Shaping an antibody interface against a Salmonella sialidase domain

A leucine sits at the heart of this site, in a strand rich in nonpolar side chains and flanked by polar loops. It belongs to a sialidase domain-containing protein from Salmonella enterica, and the sequence shown may be one domain of that protein. The binder is an antibody Fv. All structures and binding outcomes here are predictions from modeled complexes, not measurements.

Target sequence: MDRSSDEGKHWNISFVPLEPDNAISGTNVALWDGVKKGMLWECCLENLLRWDGVIQPTLWESSPGHIHMLLRSTRGAIFRSDSIDYGATWSVARATSLPNNNSGIDLVSMQDGTLILALNPVNGNWGKRYPLSLIASQDNGESWLPLLDLESDHGEYSYPAIISEGGVVHITYTWNRKNIVYCRLQTV

Starting Fv: VH: EVQLVESGGGLVQPGGSLRLSCATSGFTFNFYWISWVRQAPGKGLVWIGEVISLINIINYTPSLKDQFTISRDNAKNTLYLQMNSLRAEDTAVYYCTRPPLMPLNKSTTYKGYWGQGTLVTVSS VL: DIQMTQSPSSLSASVGDRVTITCRASQDISYYLNWYQQKPGKAPKLLIYYADYLQSGVPSRFSGSGSGTDFTFTISSLQPEDIATYYCQQLRFSSKTFGQGTKLEIK

Predicted structure:
């Protein structure tokens, strides 16, 4: 992660460590012998390792210098990393209890510290992208409550973006790869 | 302990109005859907409507929308049902309820709860 | 509006019997369905949520299954305290419709 202290002219780089996944092992050597004739090369160890991880963070700051990220992952759960030093160092990224199917997420922090997260709350294979939901936390992301399904039909509802401005939550997402939907929610 | 307590029921003349209250405690009021449901004597359950205060959404059974208004006072953790132009068929026990939510993980449960109800009788 | 039709409207069964109640939705509601028990003179009580999740504290003899438009509620071995009216409720749409109820009695 890069930080800038001079209006974007120079960058400081920080790295976010990721906890190891014991499901990736040396047993993939046996797959090499089976793959050289066909389909198993598409599932070879290198492809698994290159896709095993976290991407597309969303961020919030709970107090000055306390920065937090949630991350999309290949591992069935949303991952979290935290900094207490203005992003200079980060905790090992670890799985939360929130489900993820390697689909995008986005989070906004409201003025009172309430977090709202847009996600597909689905774990498991194939990355089903329905429902698309809003969930909320009032304890800095330690626990979450479902609020609303924005979409619940069979289909694909992906790539949410969420912001909060002037007591209004604004959400966009891709609808069935055909449209962009915009939702506006008045908060109280 | 989660509690929902309805009040404000009673006898009202046809054409009259009445406001019911649902006082809640034991949970963060703004973060949960809370609903009104009624049951006429000897009849089934009829869903009236619901609200979630955090994101300010109110839904109604369409046929009841012109007659009933749901509102709340977040500072008092209280839900209201304003009932207008009451008729004999509006005689019922009125319940407030907090429906269950799908768990996001194995360690968290979001139980459903019901109040004990308040009786509204519309009669001359 | 979504119509929720329960079958049967009433039934009688003996202690120990397996009891099955069905609920049919007029449109696809996926798994967005709750089951409630209401004993005479009491407020309803949630038993099953989201088609097949058992609420904590509810005896394991109660279960639910189904998705889409057809749902089943089962009591595996009927007990005397299970005398009640049972309701389904769909949760898929903004109007959260109840079924008409099924009255269960002991022979």
């Amino acid at each position: 992660m890069d930080r800038s202290s001079d209006e974007g002219k120079h960058w400081n780089i920080s790295f976010v460590p990721l906890e190891p996944d014991n499901a990736i092992s040396g047993t993939n050597v046996a797959l090499w012998d089976g793959v050289k004739k066909g389909m198993l090369w598409e599932c070879c160890l290198e492809n698994l390792l290159r896709w095993d991880g976290v991407i597309q963070p969303t961020l919030w700051e709970s107090s000055p210098g306390h920065i937090h990220m949630l991350l999309r992952s290949t591992r069935g759960a949303i991952f979290r990393s935290d900094s207490i030093d203005y992003g200079a160092t980060w905790s090992v990224a670890r799985a939360t209890s929130l489900p993820n199917n390697n689909s995008g997420i986005d989070l906004v922090s409201m003025q009172d510290g309430t977090l709202i997260l847009a996600l597909n709350p689905v774990n498991g294979n194939w990355g089903k992208r329905y429902p698309l939901s809003l969930i909320a936390s009032q304890d800095n992301g330690e626990s979450w409550l479902p609020l609303l399904d924005l979409e619940s039909d069979h289909g694909e509802y992906s790539y949410p973006a969420i912001i909060s401005e002037g007591g209004v939550v604004h959400i966009t997402y891709t609808w069935n790869r055909k449209n962009i939907v915009y939702c506006r929610l008045q908060t109280v | 302990e989660v509690q929902l307590v309805e009040s404000g029921g009673g006898l009202v003349q046809p054409g009259g109005s009445l406001r019911l209250s649902c006082a809640t405690s034991g949970f963060t009021f703004n973060f949960y859907w809370i609903s009104w449901v009624r049951q006429a004597p000897g009849k089934g359950l009829v869903w009236i409507g619901e609200v979630i205060s955090l994101i300010n959404i109110i839904n109604y059974t369409p046929s009841l929308k012109d007659q009933f208004t749901i509102s709340r006072d977040n500072a008092k953790n209280t839900l209201y049902l304003q009932m207008n132009s009451l008729r004999a068929e509006d005689t019922a026990v009125y319940y407030c309820t907090r429906p269950p939510l799908m768990p996001l993980n194995k360690s968290t449960t979001y139980k459903g709860y019901w109040g004990q109800g308040t009786l509204v009788t519309v009669s001359s | 509006d979504i119509q929720m039709t329960q079958s049967p409207s009433s039934l009688s069964a003996s202690v120990g019997d397996r009891v099955t109640i069905t609920c049919r939705a007029s449109q696809d509601i996926s798994y967005y369905l709750n089951w409630y028990q209401q004993k005479p003179g009491k407020a309803p009580k949630l038993l099953i949520y989201y088609a097949d999740y058992l609420q904590s504290g509810v005896p394991s003899r109660f279960s639910g299954s189904g998705s889409g438009t057809d749902f089943t509620f089962t009591i595996s071995s009927l007990q005397p305290e299970d005398i009640a009216t049972y309701y389904c409720q769909q949760l898929r749409f903004s109007s959260k419709t109840f079924g008409q109820g099924t009255k269960l009695e002991i022979k």

Numbering runs sequentially along each chain and follows no antibody scheme. Binder residues carry H: for the heavy chain or L: for the light chain, and target residues have no prefix.

The central leucine is Leu147. At the start, H:Trp33 hydrogen-bonds to its backbone, while H:Ile52, H:Leu54 and H:Ile55 of CDR-H2 gather around it. CDR-H1 covers Leu145, CDR-H3 lies along Trp144 to Pro146, and the light chain meets Asp149, Ser152 and Asp153. Each step is built on and compared with the parent sequence, meaning the best design so far. Substitutions are carried forward only when the prediction improves.

1. The predicted affinity of the variant with H:p.Asn105Glu and L:p.Tyr32Thr, set against the parent sequence, comes out far behind. In CDR-H3, glutamate keeps the asparagine's hydrogen bond to Ser97 and also reaches Leu98 and the Trp144 backbone. In CDR-L1, however, the short threonine gives up the tyrosine's hydrogen bond to Asp149 and its contact with Ser152. H:Tyr110 also leaves Pro146. These losses plausibly outweigh the gains, though neither substitution is tested alone.

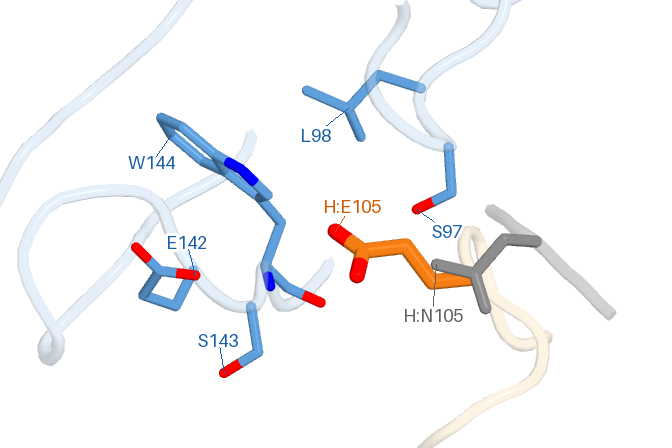
H:p.Asn105Glu beside Ser97, Leu98 and Trp144, with the old side chain gray, the new one orange and target residues blue. Here and below, any dashes link polar atoms that lie close in one sampled model; the text counts only contacts that most of the models share.

2. In this model, H:p.Leu104Ile with H:p.Asn105Tyr appears to leave the binder much worse at binding the target. In the parent, H:Leu104 nestles against Ile135, Trp144 and Pro146, and H:Asn105 bonds to Ser97. The variant cannot be placed reliably, so its contacts are unknown. Branching nearer the backbone, next to a bulky new ring, may distort this part of CDR-H3.

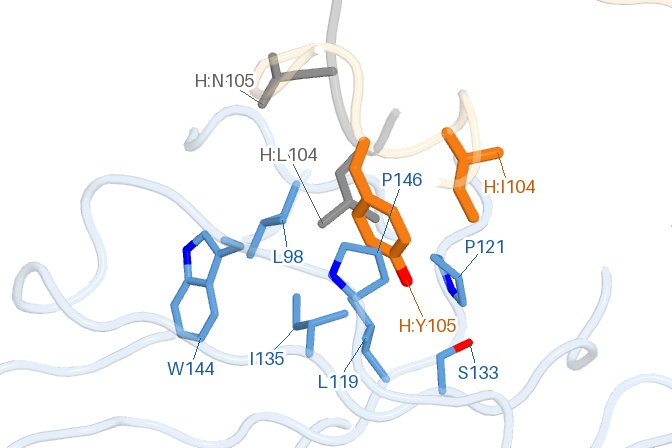
H:p.Leu104Ile and H:p.Asn105Tyr, with target residues including Ile135, Trp144 and Pro146.

3. Following H:p.Thr28Lys and H:p.Asn105Asp, the binder is predicted to bind the target more weakly. The CDR-H1 lysine still lies against Gln138 but lacks the threonine's hydrogen bond. Aspartate only grazes Ser97, and neighboring H:Leu104 loses Trp144. Aspartate resembles asparagine in shape, but it is charged and its side chain cannot donate a hydrogen bond, which may matter here.

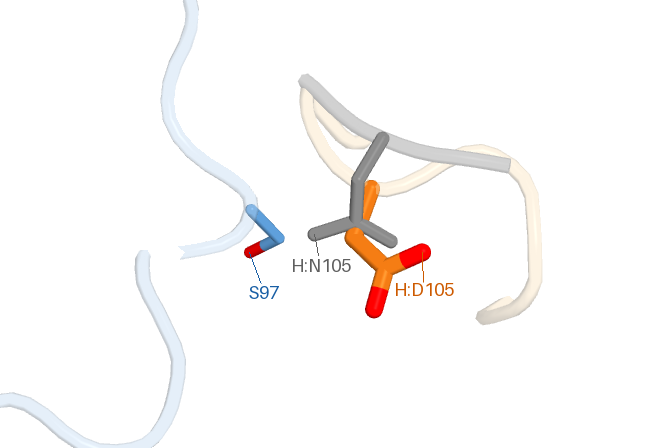
H:p.Asn105Asp near Ser97.

4. Combining H:p.Leu54Thr, H:p.Asn105Leu and L:p.Tyr32Arg gives a computed affinity far behind that of the parent sequence. No dependable arrangement of the complex emerges. The substitutions replace a nonpolar partner of Leu147 and the hydrogen-bonding partners of Ser97 and Asp149. Arginine could in principle pair with Asp149, but nothing here shows that it does, and the three effects cannot be separated.

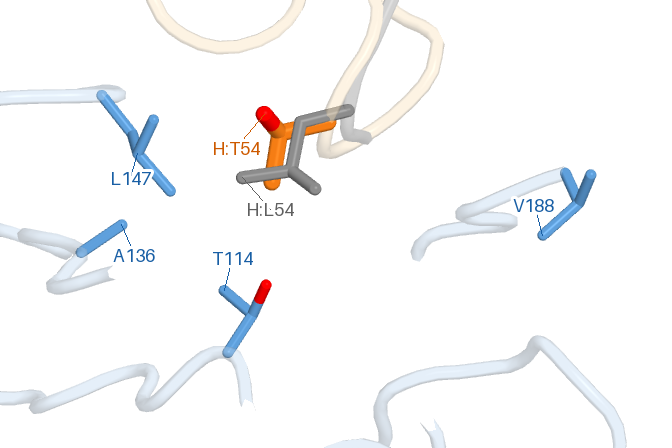
H:p.Leu54Thr among Thr114, Ala136, Leu147 and Val188.

5. In the model, H:p.Asn56Asp, H:p.Leu104Pro and H:p.Tyr110Trp together leave the binder much worse at binding. Its placement is too uncertain to yield contacts. In the parent, H:Asn56 rests against Gln186 and Val188, while H:Tyr110 bonds to the Trp144 backbone and covers Leu145 and Pro146. Tryptophan lacks the tyrosine hydroxyl, and proline both shortens residue 104 and constrains its backbone. Either could unsettle CDR-H3.

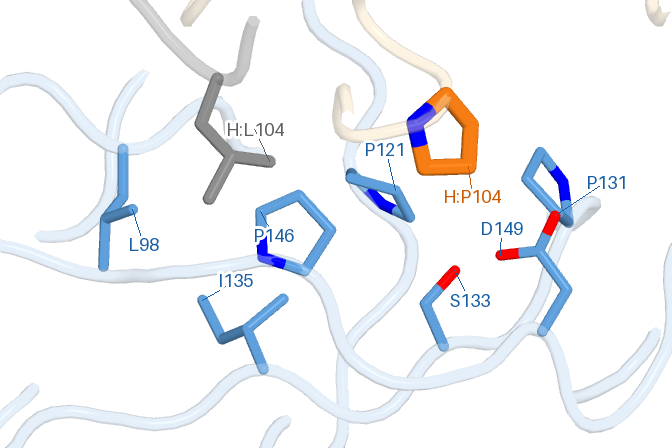
H:p.Leu104Pro, with the variant laid onto the earlier design's pose, near Pro121, Ile135 and Pro146.

6. Following H:p.Phe31Asp, H:p.Tyr32Asp and H:p.Ser53Gly, the binder is expected to bind about as strongly as before. Both CDR-H1 rings had covered Leu145, with H:Phe31 also meeting Thr114, Ala136 and Gln138. Neither aspartate holds a lasting contact, and residue 53 still just brushes Val188. The binder shifts: H:Trp33 trades its bond to the Leu147 backbone for contact with Leu145 and Pro146, H:Leu101 reaches Ser143, H:Thr28 no longer rests on Gln138, and H:Asn56 leaves Gln186. The new position may compensate for the missing rings. The parent sequence is retained.

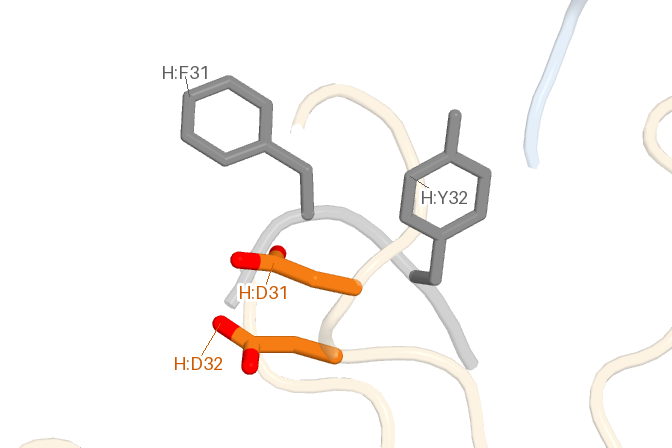
H:p.Phe31Asp and H:p.Tyr32Asp, with the old binder laid onto the new pose and no target residue near enough to draw.

7. The predicted affinity of the variant with H:p.Ile57Leu and H:p.Asn105Asp falls far behind that of the parent sequence. Leucine preserves the CDR-H2 contact with Leu148, and H:Phe31 gains Ser137. Aspartate touches Ser97 without a hydrogen bond, and H:Leu104 loses Trp144, as in step 3. The repetition suggests that aspartate disturbs this loop, although the contacts do not explain the size of the drop.

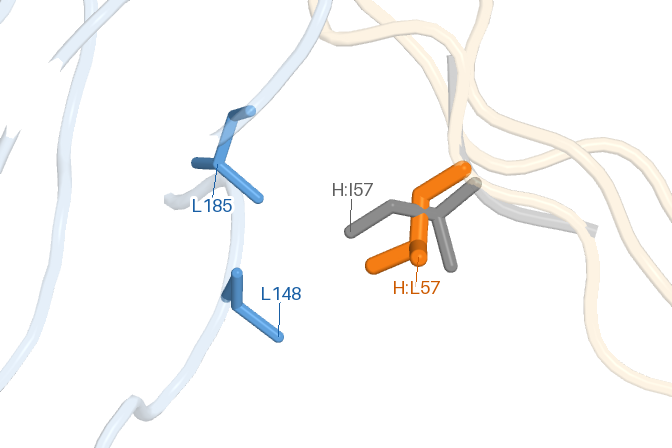
H:p.Ile57Leu beside Leu148 and Leu185.

8. In this model, H:p.Leu101Trp with L:p.Arg92Gln appears to make the binder worse at binding the target. The large CDR-H3 ring keeps Pro146 and reaches Leu147 and Leu148, but abandons Leu145. In CDR-L3, glutamine retains the hydrogen bond to Ser152 while losing the arginine's contact and salt bridge with Asp153. H:Asn56 also slips off Gln186. The added nonpolar contact seems not to repay these losses.

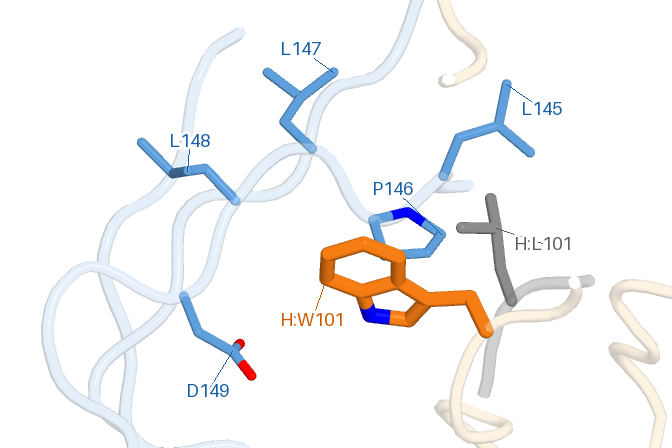
H:p.Leu101Trp along the target segment from Leu145 to Asp149.

9. Following H:p.Tyr32Gln and H:p.Tyr110Leu, the binder is predicted to bind far more weakly. The model offers no trustworthy placement. Both tyrosines had lain against Leu145, and leucine has no side-chain group to replace the bond from H:Tyr110 to the Trp144 backbone. Since step 6 tolerates losing H:Tyr32, suspicion leans toward position 110, but that step also involves a shifted binder.

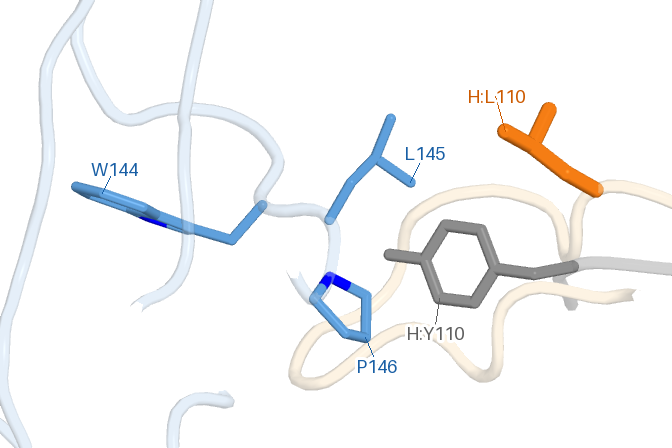
H:p.Tyr110Leu beside Trp144, Leu145 and Pro146.

10. The computed affinity of the variant with L:p.Ser30Asn and L:p.Arg92His, set against the parent sequence, comes out ahead. Histidine gives up the salt bridge but lies against both Ser152 and Asp153 and hydrogen-bonds to each. In CDR-L1, asparagine lightly touches Tyr130, Ser152 and His154, where serine had no stable contact. Comparison with the glutamine of step 8 suggests that engaging Asp153 helps, even without a salt bridge. Both substitutions enter the parent sequence.

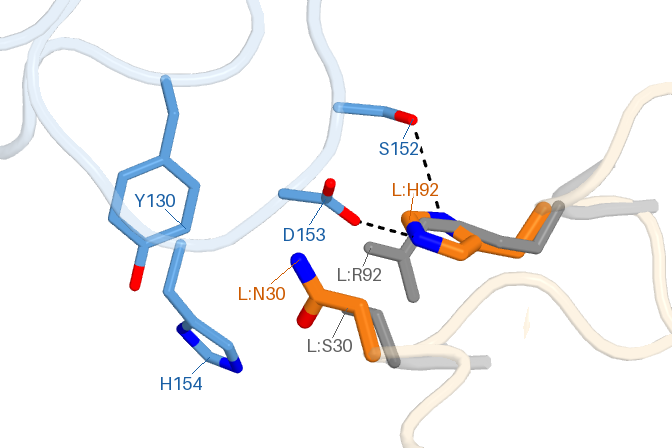
L:p.Arg92His and L:p.Ser30Asn with Tyr130, Ser152, Asp153 and His154.

11. In the model, H:p.Tyr32Ile with H:p.Ile52Val leaves the binder much worse at binding. The variant's position on the target is unresolved. Both substitutions shrink side chains facing the central strand, at Leu145 and Leu147 respectively. Poorer filling is a possible cause, but without reliable contacts it remains a conjecture.

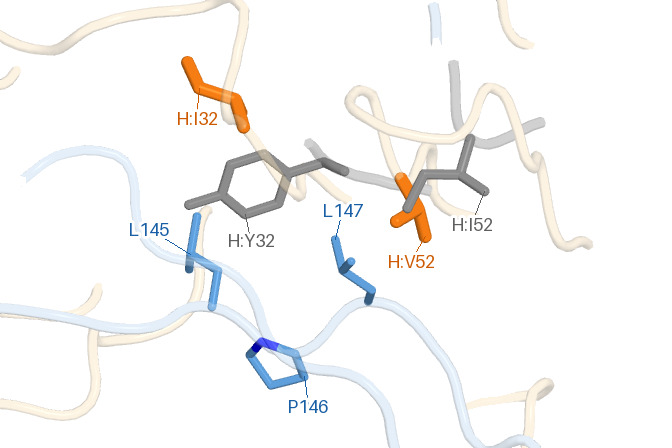
H:p.Ile52Val and H:p.Tyr32Ile near Leu145, Pro146 and Leu147.

12. Following H:p.Asn56Ser and H:p.Met102Arg, the binder is predicted to bind more strongly. Serine keeps the CDR-H2 contact with Gln186 and adds a hydrogen bond to its backbone. Arginine rests against Pro131 as methionine did, while bringing a positive charge into CDR-H3 near Asp149, although no salt bridge appears in this model. Either change could contribute, and both are carried forward.

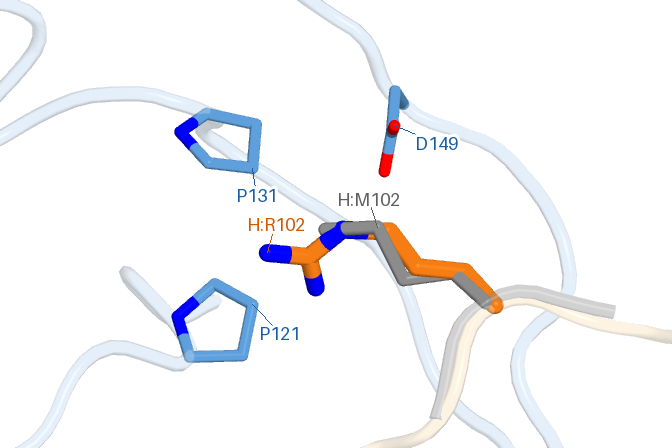
H:p.Met102Arg with Pro121, Pro131 and Asp149.

13. With H:p.Ile52Leu, H:p.Leu54Phe and H:p.Ile55Leu, the modeled affinity comes out ahead of that of the parent sequence. Residue 52 stays on Leu147. Phenylalanine keeps Leu147 and a backbone-to-backbone hydrogen bond with Val188 already present in the parent, and extends to Ile116 and Thr187. H:Leu55 touches Leu147 as well as Leu148 and Leu185, and H:Trp33 gains Leu148. Fuller coverage of this nonpolar patch probably outweighs losing the H:Thr28 bond to Gln138 and the H:Phe31 contact with Ala136. All three join the parent sequence.

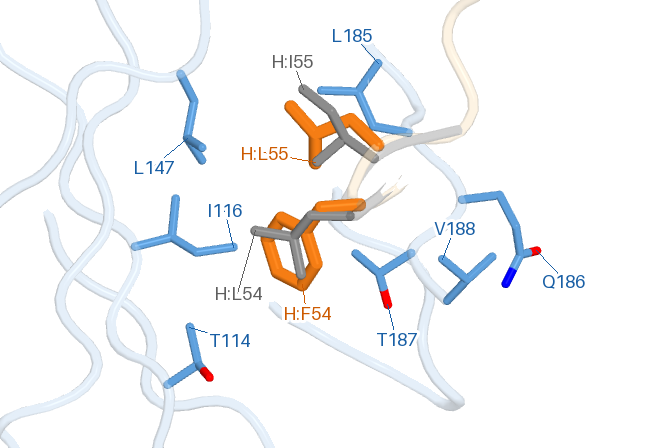
H:p.Leu54Phe and H:p.Ile55Leu with Ile116, Leu147, Leu185, Thr187 and Val188.

14. In this model, H:p.Tyr32Asn with H:p.Ser56Gly appears to leave the binder worse at binding the target. Asparagine only skims Leu145, which the tyrosine ring had covered. Glycine loses the hydrogen bond to the Gln186 backbone and makes only faint contact there. Both positions withdraw from the target, and nothing appears to compensate.

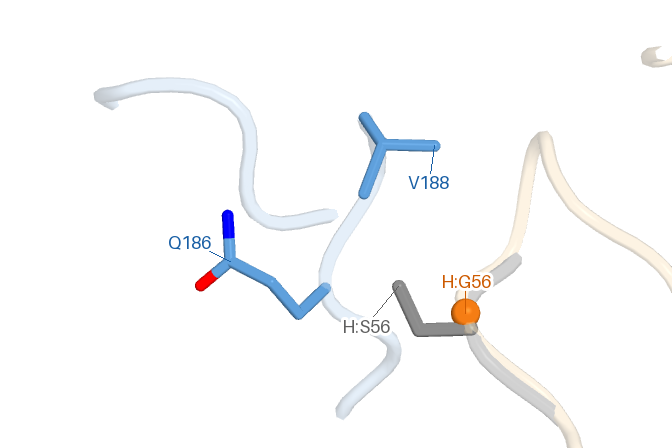
H:p.Ser56Gly near Gln186 and Val188.

15. Following H:p.Ile57Leu and H:p.Leu104Ala, the binder is expected to bind more weakly. H:Leu57 keeps Leu148 and adds Leu185, but alanine reaches only Pro146, leaving Ile135 and Trp144. H:Asn105 now touches Ser97 without the parent's bond to its backbone, and H:Trp33 loses Leu148. The space vacated at 104 is a likely cost, although H:Leu57 also accompanies the decline in step 7.

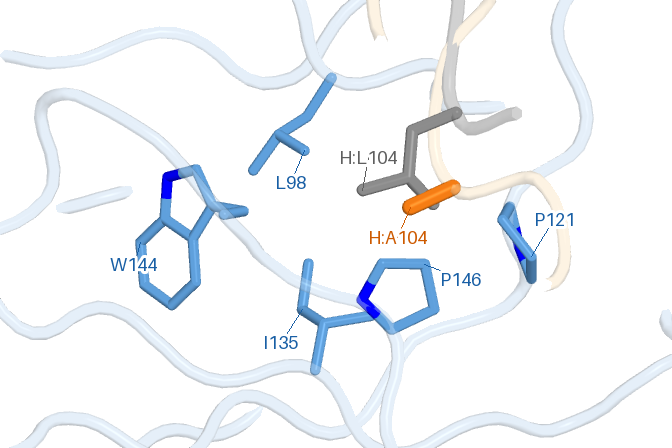
H:p.Leu104Ala with Ile135, Trp144 and Pro146.

16. The predicted affinity of the variant with H:p.Phe31Leu and H:p.Arg102Asp comes out behind that of the parent sequence. Leucine retains Gln138 and Leu145 but loses the ring's contacts with Thr114 and Leu147. In the current parent, H:Arg102 hydrogen-bonds to Ser133 and forms a salt bridge with Asp149. Aspartate loses both and sets one negative charge beside another, so repulsion probably contributes.

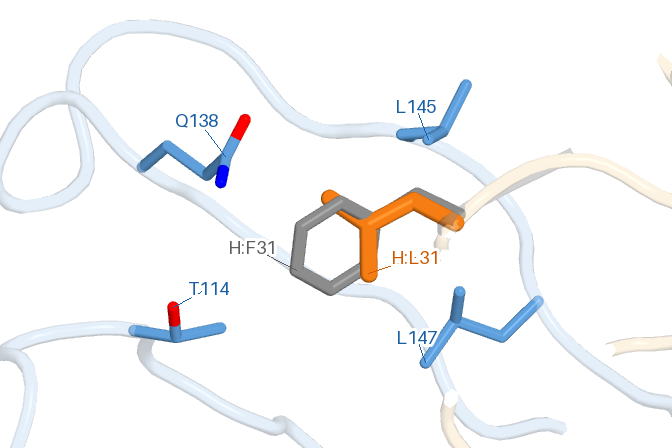
H:p.Phe31Leu among Thr114, Gln138, Leu145 and Leu147.

17. In the model, H:p.Tyr32Pro with H:p.Ile57Val leaves the binder much worse at binding. Proline makes no lasting contact in place of the tyrosine on Leu145. Valine, shorter than isoleucine, only brushes Leu148 and Leu185, and H:Phe54 exchanges Thr187 for Thr114. Coverage thins at both ends of the leucine patch, and proline may also strain CDR-H1.

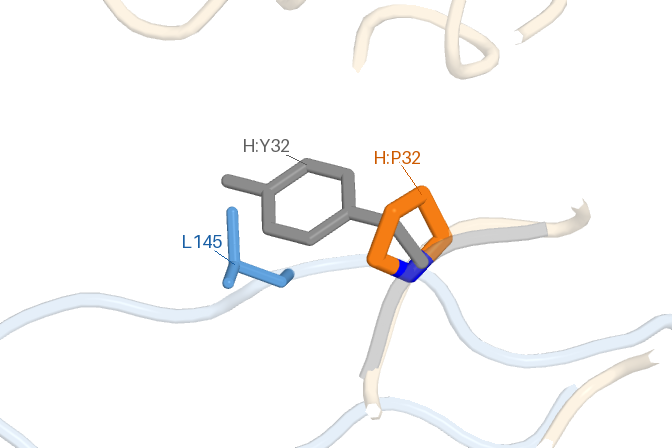
H:p.Tyr32Pro near Leu145.

The best design is the product of step 13, which also carries the substitutions of steps 10 and 12. Its interface is modeled with confidence, and its predicted binding is far better than that of the starting Fv.

Final Fv: VH: EVQLVESGGGLVQPGGSLRLSCATSGFTFNFYWISWVRQAPGKGLVWIGEVLSFLSIINYTPSLKDQFTISRDNAKNTLYLQMNSLRAEDTAVYYCTRPPLRPLNKSTTYKGYWGQGTLVTVSS VL: DIQMTQSPSSLSASVGDRVTITCRASQDINYYLNWYQQKPGKAPKLLIYYADYLQSGVPSRFSGSGSGTDFTFTISSLQPEDIATYYCQQLHFSSKTFGQGTKLEIK

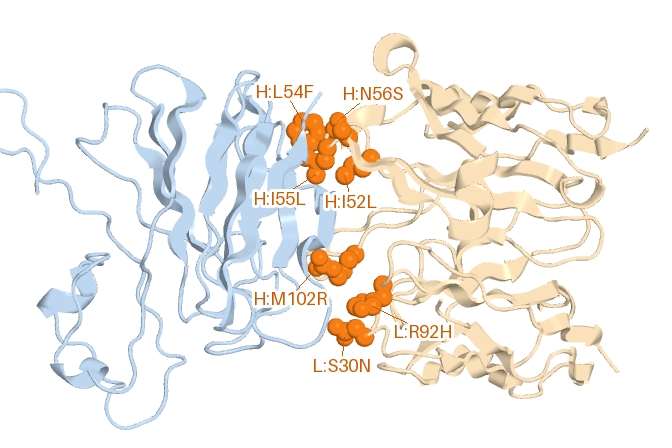
The whole final complex, with the target pale blue, the binder pale orange and side chains that differ from the start as orange spheres.

Since every step combines substitutions, preferences at single positions are inferences. The predictions favor generous nonpolar coverage of Leu145 to Leu148 and nearby Ile116 and Leu185. CDR-H2 supplies it through H:Leu52, H:Phe54, H:Leu55 and H:Ile57. In this binding position, rings at H:31 and H:32 cover Leu145, H:Leu101 spans Leu145 and Pro146, and H:Leu104 fits against Ile135, Trp144 and Pro146.

Around that core, the predictions favor hydrogen bonds to the target backbone: H:Trp33 to Leu147, H:Tyr110 to Trp144, H:Ser56 to Gln186 and H:Asn105 to Ser97. Asp149 suits a positive H:Arg102 and the hydroxyl of L:Tyr32, while the Ser152 and Asp153 loop suits the polar L:Asn30 and L:His92.

They disfavor a negative charge at H:102, proline at H:32 or H:104, and smaller side chains over the leucine patch, except where the binder shifts as in step 6. Every variant that replaces H:Asn105, H:Leu104, H:Ile57, H:Tyr110 or L:Tyr32 is predicted to bind more weakly, so these residues are best kept.